Mutating a minibinder against Pseudomonas transketolase

Target, transketolase from Pseudomonas (possibly a single domain): MHAISQSAIWVKEPLADTGVVIVTSAALPKYLIDKLHMEIDDWDQVAYLVVQQSRAFMLDWLQFGANPIDTAPATTCRASQLLRGVSKGCFLLDVEVSPIPRLTWLGSVCGHPLRVLKLEDAASHAAIDKQVEEILSVTRTLVKSGLQERCFI

Starting minibinder: MKKKKKKILIEIILLAMTAINNHYQQERALAKTKGERRKLRRKLEKEERKKAQQLVKAEEKIQ

This is the structural model for those sequences.
Amino acid sequence: MHAISQSAIWVKEPLADTGVVIVTSAALPKYLIDKLHMEIDDWDQVAYLVVQQSRAFMLDWLQFGANPIDTAPATTCRASQLLRGVSKGCFLLDVEVSPIPRLTWLGSVCGHPLRVLKLEDAASHAAIDKQVEEILSVTRTLVKSGLQERCFI
Amino acid sequence: MKKKKKKILIEIILLAMTAINNHYQQERALAKTKGERRKLRRKLEKEERKKAQQLVKAEEKIQ
């Protein structure tokens, strides 16, 4: 059960309507991850990717060539496998608590636009609730931005 | 002493990767064609892979 497929997993899988993929490390508080999942579970425009093993996830990308075009050979890295079916206009929202973001390389894998939201360390459920609301607010903005671009109006 | 220098090196590499991504996102917003975006993405990927390899080596030396 130590397969590379465990290095990052969909908590909520993308759909045709997905406009934002939220990405968090599993190292974030479980309460935050669970609450965020609950808040976006019925939101068709939002998918949620949790990175279980950030180092293994990045090493896999470095080990296999990033050839993430739609006609690329089937042998690709885990990051490419996860992102290749996600609409190219979809934003990746990288939510990080660490002092310096560690997942920004995801923006180069398939060419998705990437935004970073940096959160402070939080010790209480009330502070985490506020952080989840901040994530949802940014997500709403990005969903609206993607829809406007696709409509060309 | 050497652990502090290695932690600083790791932080510098991570900041460089963040800066590369920020520059790419700015340039991507200005790109007018899919071809321009593809060229920008390939350039970004090359730069990020180089920094990511440096990061991996720096972290291995902590072990």

All structures and binding effects described here were predicted computationally and are not experimental findings.

Round 1. L14E and E45L were made together. Binder Leu14 lay against target Ile100 and Arg102, while Glu45 grazed target Trp61 and Ser108. Predicted affinity fell sharply, and the starting sequence remained the working design. The variant could not be placed reliably. A charge beside the nonpolar target Ile100 may have been costly, but neither mutation was tested alone.

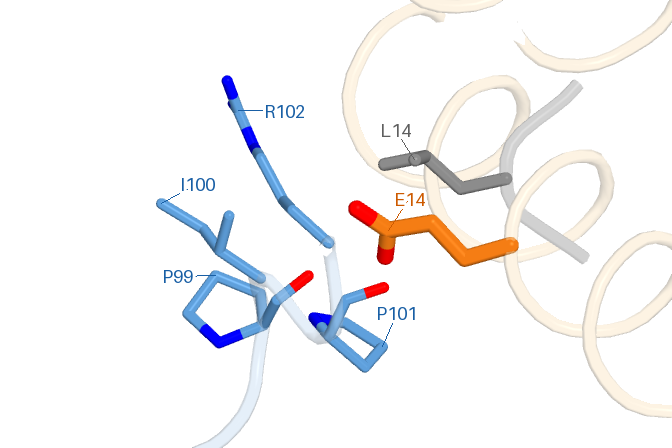
L14E near target Ile100 and Arg102, with the old side chain in gray, the new one in orange and target residues in blue. These views use one predicted model apiece and draw its polar contacts as dashes; the discussion ignores those that don't recur across predictions.

Round 2. E59N replaced a binder glutamate that formed salt bridges with target Arg55 and Arg102. The variant was expected to be a much weaker binder and was dropped. No dependable bound structure emerged. Neutral, shorter asparagine cannot form salt bridges, which suggested that this charge pairing helped anchor the binder.

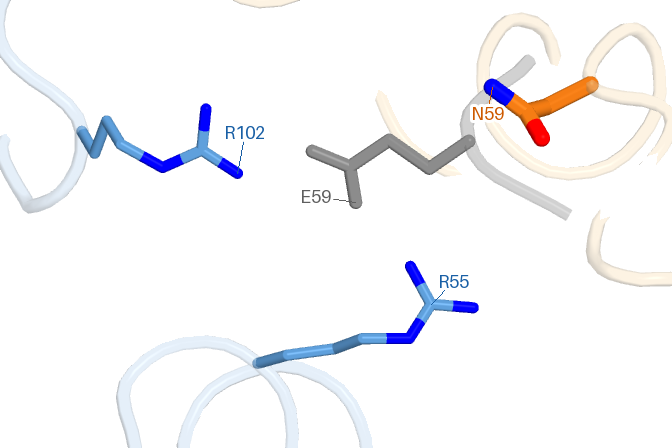
E59N laid onto the earlier pose, with target Arg55 and Arg102.

Round 3. E45D and R49N shortened two binder side chains. Glu45 had little contact, whereas Arg49 hydrogen-bonded to the backbone of target Trp61 and rested against Trp61, Leu62, Gly65 and Ala66. The pair came out far behind in the prediction and was discarded. Its binding arrangement was uncertain, but asparagine plausibly lacked the reach to replace arginine.

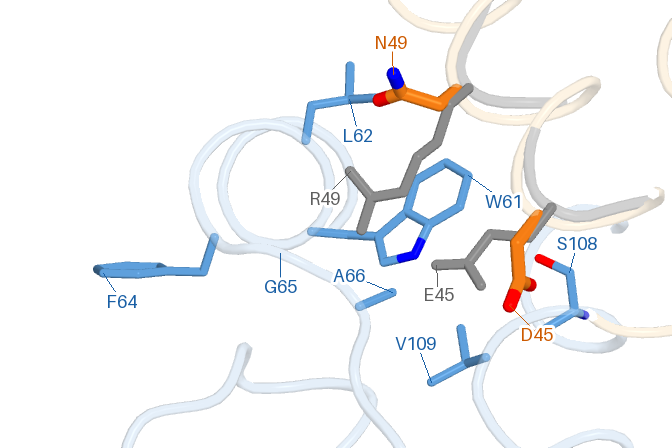
R49N and E45D laid onto the earlier pose, near target Trp61, Leu62, Gly65, Ala66 and Ser108.

Round 4. A52V and L55F enlarged binder Ala52, which touched target Met58 and Leu62, and binder Leu55, which also met Met58. Together they were predicted to diminish binding greatly and were not kept. No reliable complex was obtained. Crowding around target Met58 was possible, though the two effects could not be separated.

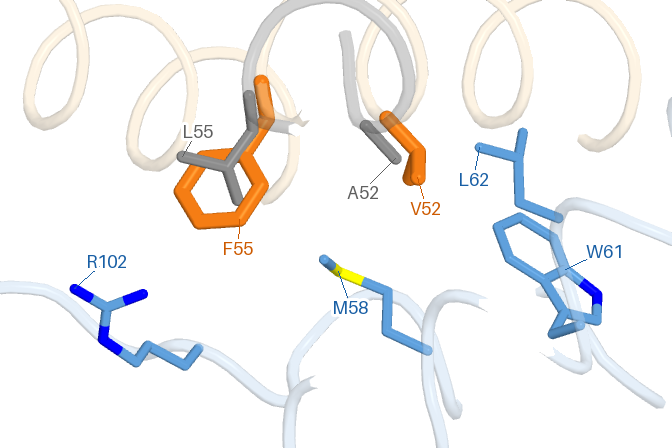
A52V and L55F with target Met58, Trp61, Leu62 and Arg102.

Round 5. Q25N was paired with Q53R. Binder Gln25 touched target Pro113 and Leu114 and hydrogen-bonded to Arg115 and the Leu114 backbone; binder Gln53 lay against target Leu62. Predicted affinity rose substantially, and both mutations entered the working design. Asn25 retained only the backbone bond, and Arg53 stayed against target Leu62. Binder Asn21 gained its own bond to the target Leu114 backbone, although bonds to target Ser108 were lost. The shorter amide may have let Asn21 approach that strand.

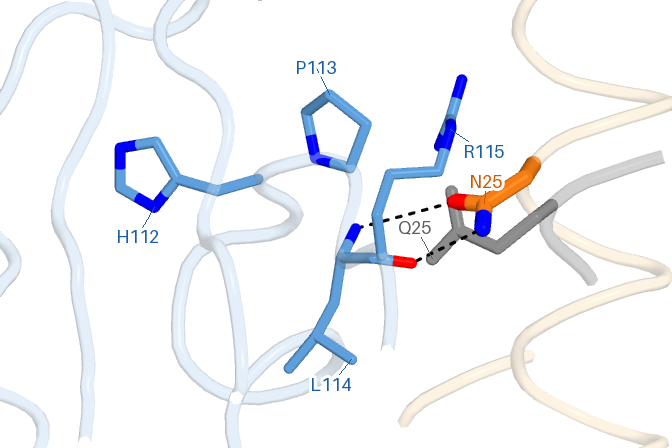
Q25N beside target His112, Pro113, Leu114 and Arg115.

Round 6. E11D and L44Y changed binder Glu11, which touched target Ile100, and binder Leu44, which touched target Ser108. The variant came out ahead in the prediction and became the working design. Asp11 kept its contact, while Tyr44 only brushed Ser108. Binder Glu45 now rested on target Ser108, and binder Glu48 on target Trp61 and Trp105. The benefit may have come indirectly, from resettling of the binder's second helix.

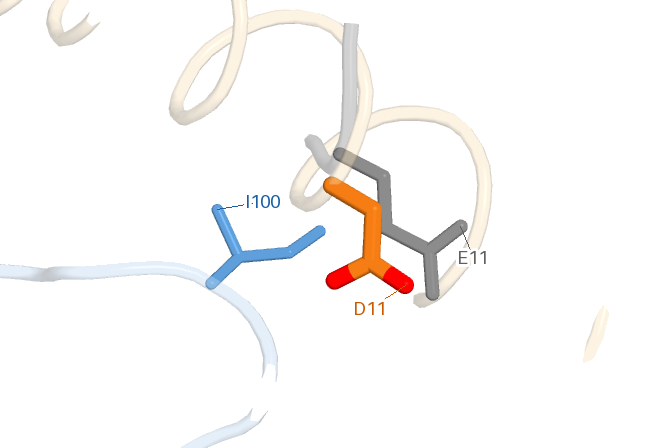
E11D next to target Ile100.

Round 7. R41W replaced a binder arginine that hydrogen-bonded to the backbone of target Val109 and touched Cys110 and Gly111. It was predicted to boost binding and was carried forward. Trp41 lay across target Ser108 through Gly111 and bonded to the Ser108 backbone. Binder Lys34 also gained contact with target Phe152 and Ile153, and binder Arg37 formed a salt bridge with target Glu149. A broad, flat ring probably suited this stretch of mostly small residues.

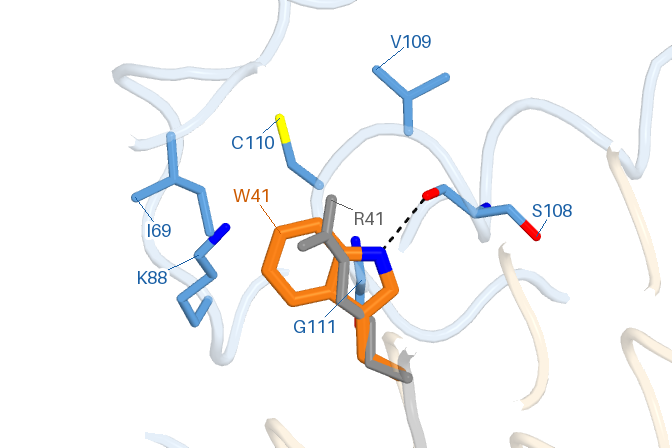
R41W with target Ser108, Val109, Cys110 and Gly111.

Round 8. T33S accompanied E48M. Binder Thr33, in the loop, skimmed target Phe152; binder Glu48 contacted target Trp61, Trp105 and Ser108 and hydrogen-bonded to the Trp105 backbone. Predicted affinity was essentially unchanged, and neither was adopted. Ser33 grazed target Ile153, while Met48 kept the same neighbors without the hydrogen bond. Nonpolar contact with the tryptophans may have compensated.

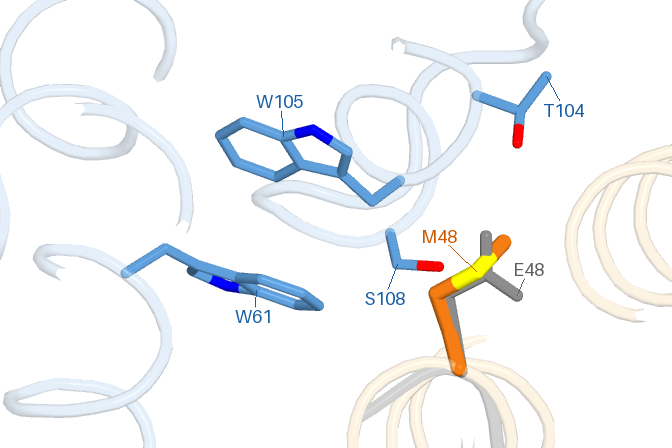
E48M among target Trp61, Thr104, Trp105 and Ser108.

Round 9. R49M was combined with A52V. Binder Arg49 hydrogen-bonded to the backbones of target Trp61 and Gly65 and, like binder Ala52, touched target Leu62. Predicted affinity decreased steeply, so the working design stood. Met49 contacted only Trp61, and Val52 scarcely reached Leu62. Methionine's side chain cannot donate hydrogen bonds, a likely reason for the loss.

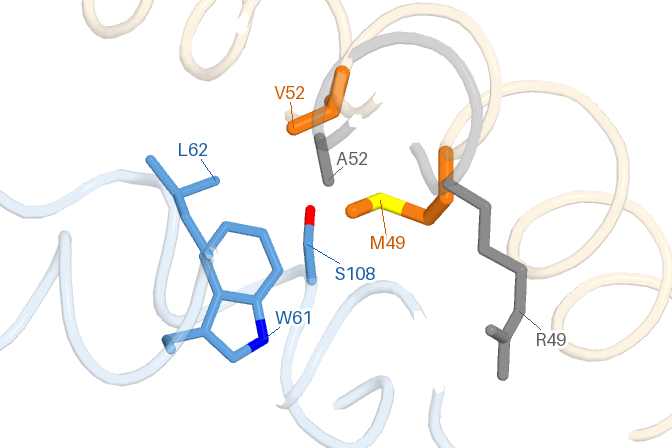
R49M and A52V near target Trp61, Leu62 and Ser108, with the old binder laid onto the new pose.

Round 10. A52V was tried alone, at the binder alanine resting on target Leu62. It came out about level in the prediction and was not retained. Val52 reached target Met58, Trp61 and Leu62, while binder Arg49 lost its contact with Leu62. This tolerance of valine pointed to R49M as the main liability in round 9 and, less directly, to L55F in round 4.

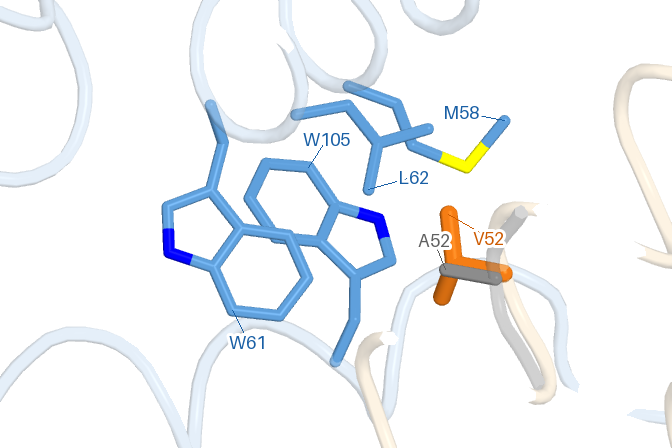
A52V with target Met58, Trp61, Leu62 and Trp105.

Round 11. K4E reversed the charge of binder Lys4, which had no lasting contact with the target. Predicted affinity held steady, and the working design kept lysine. Glu4 formed no stable contact either, as expected for a position away from the interface.

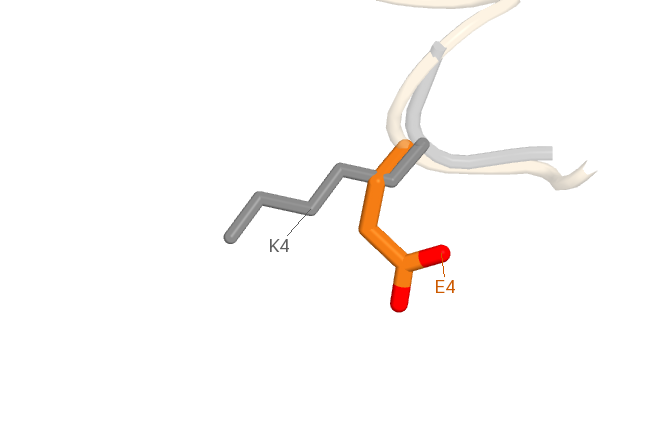
K4E, with no target residue close enough to be drawn.

Round 12. N25Q and W41F altered binder Asn25, bonded to the target Leu114 backbone, and binder Trp41, which covered target Ser108 through Gly111. The result was expected to be a weaker binder and was set aside. Phe41 covered the same stretch without the Ser108 hydrogen bond. Gln25 kept its backbone bond and touched target Pro113 and Leu114, but binder Asn21 lost its hold on Leu114. As in round 5, the longer amide appeared to hinder its neighbor.

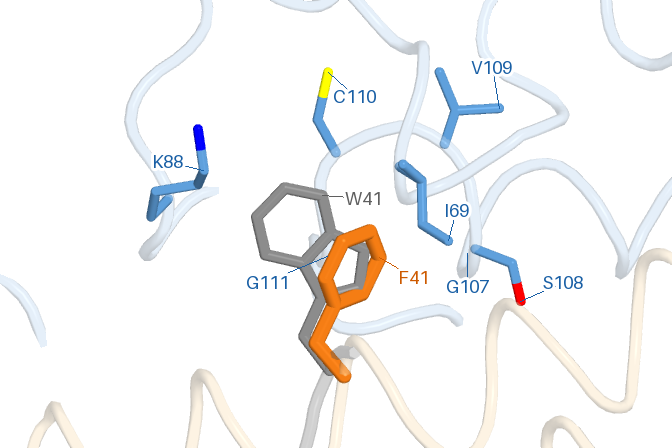
W41F beside target Ser108, Val109, Cys110 and Gly111.

Round 13. E45D and E48M changed two binder glutamates lying against target Ser108, with Glu48 also meeting target Trp61 and Trp105. The prediction showed no clear difference, and both glutamates stayed. Asp45 made only glancing contacts, while Met48 again preserved the packing. Aspartate's acceptance here suggested that R49N drove the loss in round 3, although the background had since changed.

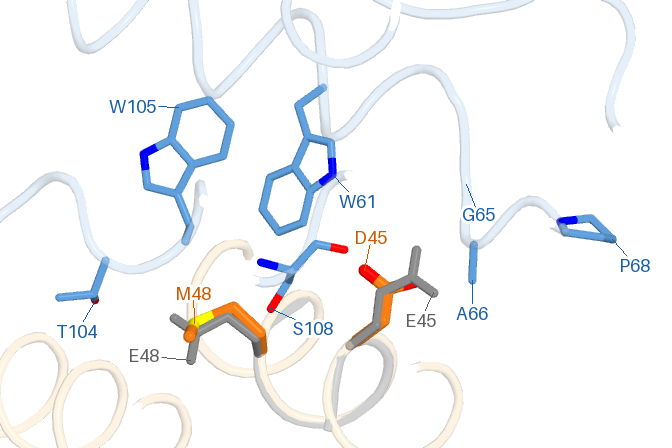
E48M and E45D near target Trp61, Ala66, Trp105 and Ser108.

Round 14. A52V returned alongside K61A. Binder Ala52 touched target Leu62, and binder Lys61 had no persistent partner. The pair was predicted neither to boost nor to diminish binding appreciably, and was left out. Ala61 remained unengaged. Val52 again met target Met58, Trp61 and Leu62 as binder Arg49 lost Leu62, so gains and losses may have balanced.

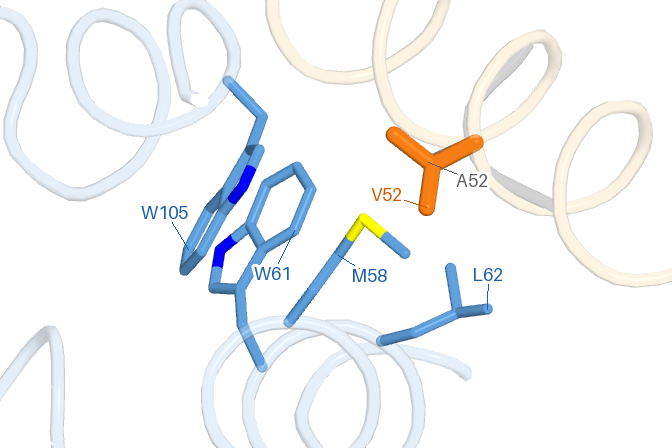
A52V among target Met58, Trp61, Leu62 and Trp105.

Round 15. R49Y and E60V replaced binder Arg49, bonded to the target Trp61 and Gly65 backbones, and binder Glu60, by then only brushing target Arg55. A large fall in predicted affinity ruled the pair out. The binder shifted, placing Tyr49 against target Gly107 and Ser108 and Val60 against target Leu62, and binder Asn21 lost its bond to target Leu114. Removing arginine's anchoring bonds was again a plausible cause, though E60V may have contributed.

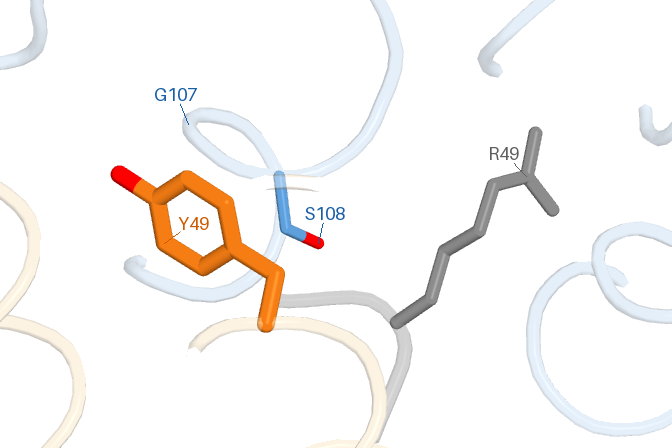
R49Y near target Gly107 and Ser108, with the old binder laid onto the new pose.

Round 16. W41F was paired with R42K. Binder Trp41 spanned target Ser108 through Gly111, and binder Arg42 lightly touched target Asn67, Pro68 and Ile69. The variant was expected to bind about equally well, and the working design was unchanged. Phe41 preserved the packing without the hydrogen bond, and Lys42 had no regular contact. The ring thus seemed more important than the bond, implicating N25Q in round 12.

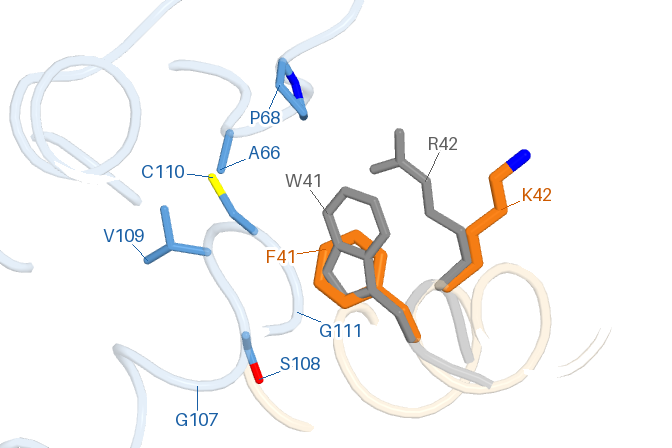
W41F and R42K with target Pro68 and Ser108 through Gly111.

Round 17. K32Y and T33V changed two binder loop residues that only grazed target Phe152. The variant finished far behind in the prediction and was rejected. It could not be positioned with confidence, and those faint original contacts did not explain so large a loss.

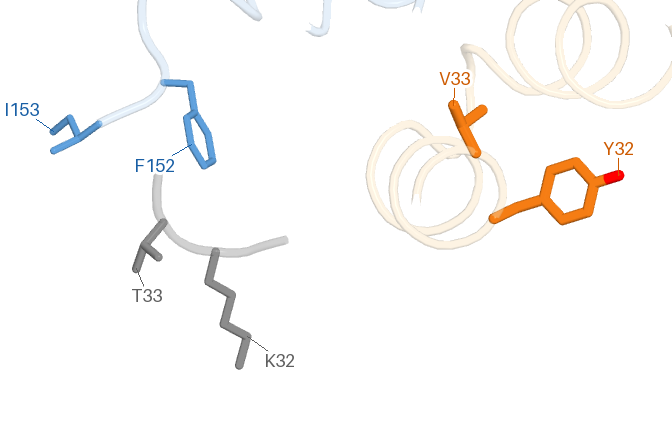
K32Y and T33V laid onto the earlier pose, near target Phe152 and Ile153.

Round 18. M17Y was made with E45K. Binder Met17 skimmed target Met58, Thr104 and Trp105, and binder Glu45 rested on target Ser108. Predicted affinity decreased greatly, and neither mutation was kept. The binder moved: Tyr17 met target Trp61, Leu62 and Trp105, Lys45 had no steady partner, and binder Asn21 lost target Leu114. The bulky ring, the reversed charge or both may have displaced it.

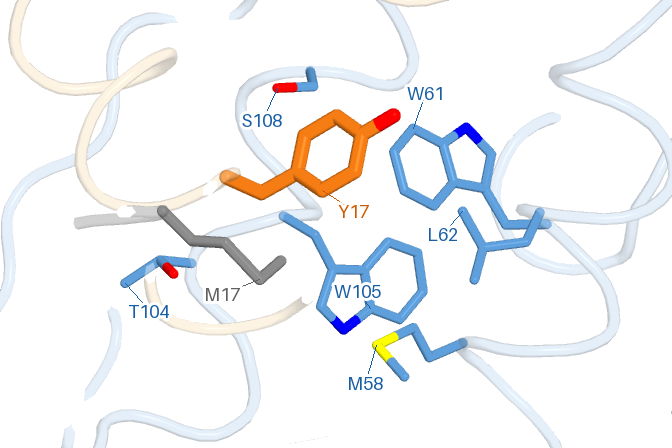
M17Y with target Met58, Trp61, Leu62 and Trp105.

The best design overall was the working design from round 7, carrying E11D, Q25N, R41W, L44Y and Q53R. It was expected to be a much stronger binder than the start, and its interface was predicted with confidence.

Final sequence: MKKKKKKILIDIILLAMTAINNHYNQERALAKTKGERRKLWRKYEKEERKKARQLVKAEEKIQ

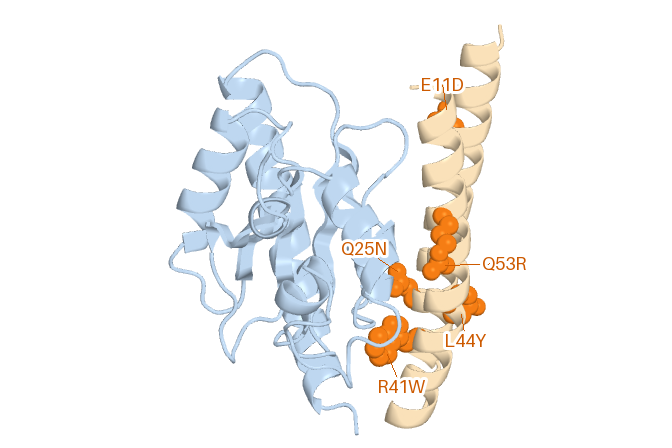
The final complex, with the target in pale blue, the binder in pale orange and side chains that differ from the start as orange spheres.

Against this target, the predictions favored a binder with well-placed polar anchors: glutamate at 59 to pair with target Arg55 and Arg102, arginine at 49 to reach the target Trp61 and Gly65 backbones, and short amides at 21 and 25 to bond to the target Leu114 backbone. At binder position 41 they favored an aromatic ring over target Ser108 through Gly111, with phenylalanine apparently able to stand in for tryptophan.

Nonpolar contacts completed the modelled interface, with binder Leu14 and Leu15 on target Ile100, binder Leu55 on target Met58, and binder Val56 on target Leu59. Binder position 48 accepted glutamate or methionine, 45 either acidic residue, and 52 alanine or valine.

The predictions argued against swapping binder Glu59 for a neutral amide, replacing Arg49 or lengthening Asn25. On evidence from paired mutations only, they also disfavored a charge at binder position 14, new aromatic bulk at 17 or 55, loss of the acid at 45, and the loop combination K32Y with T33V.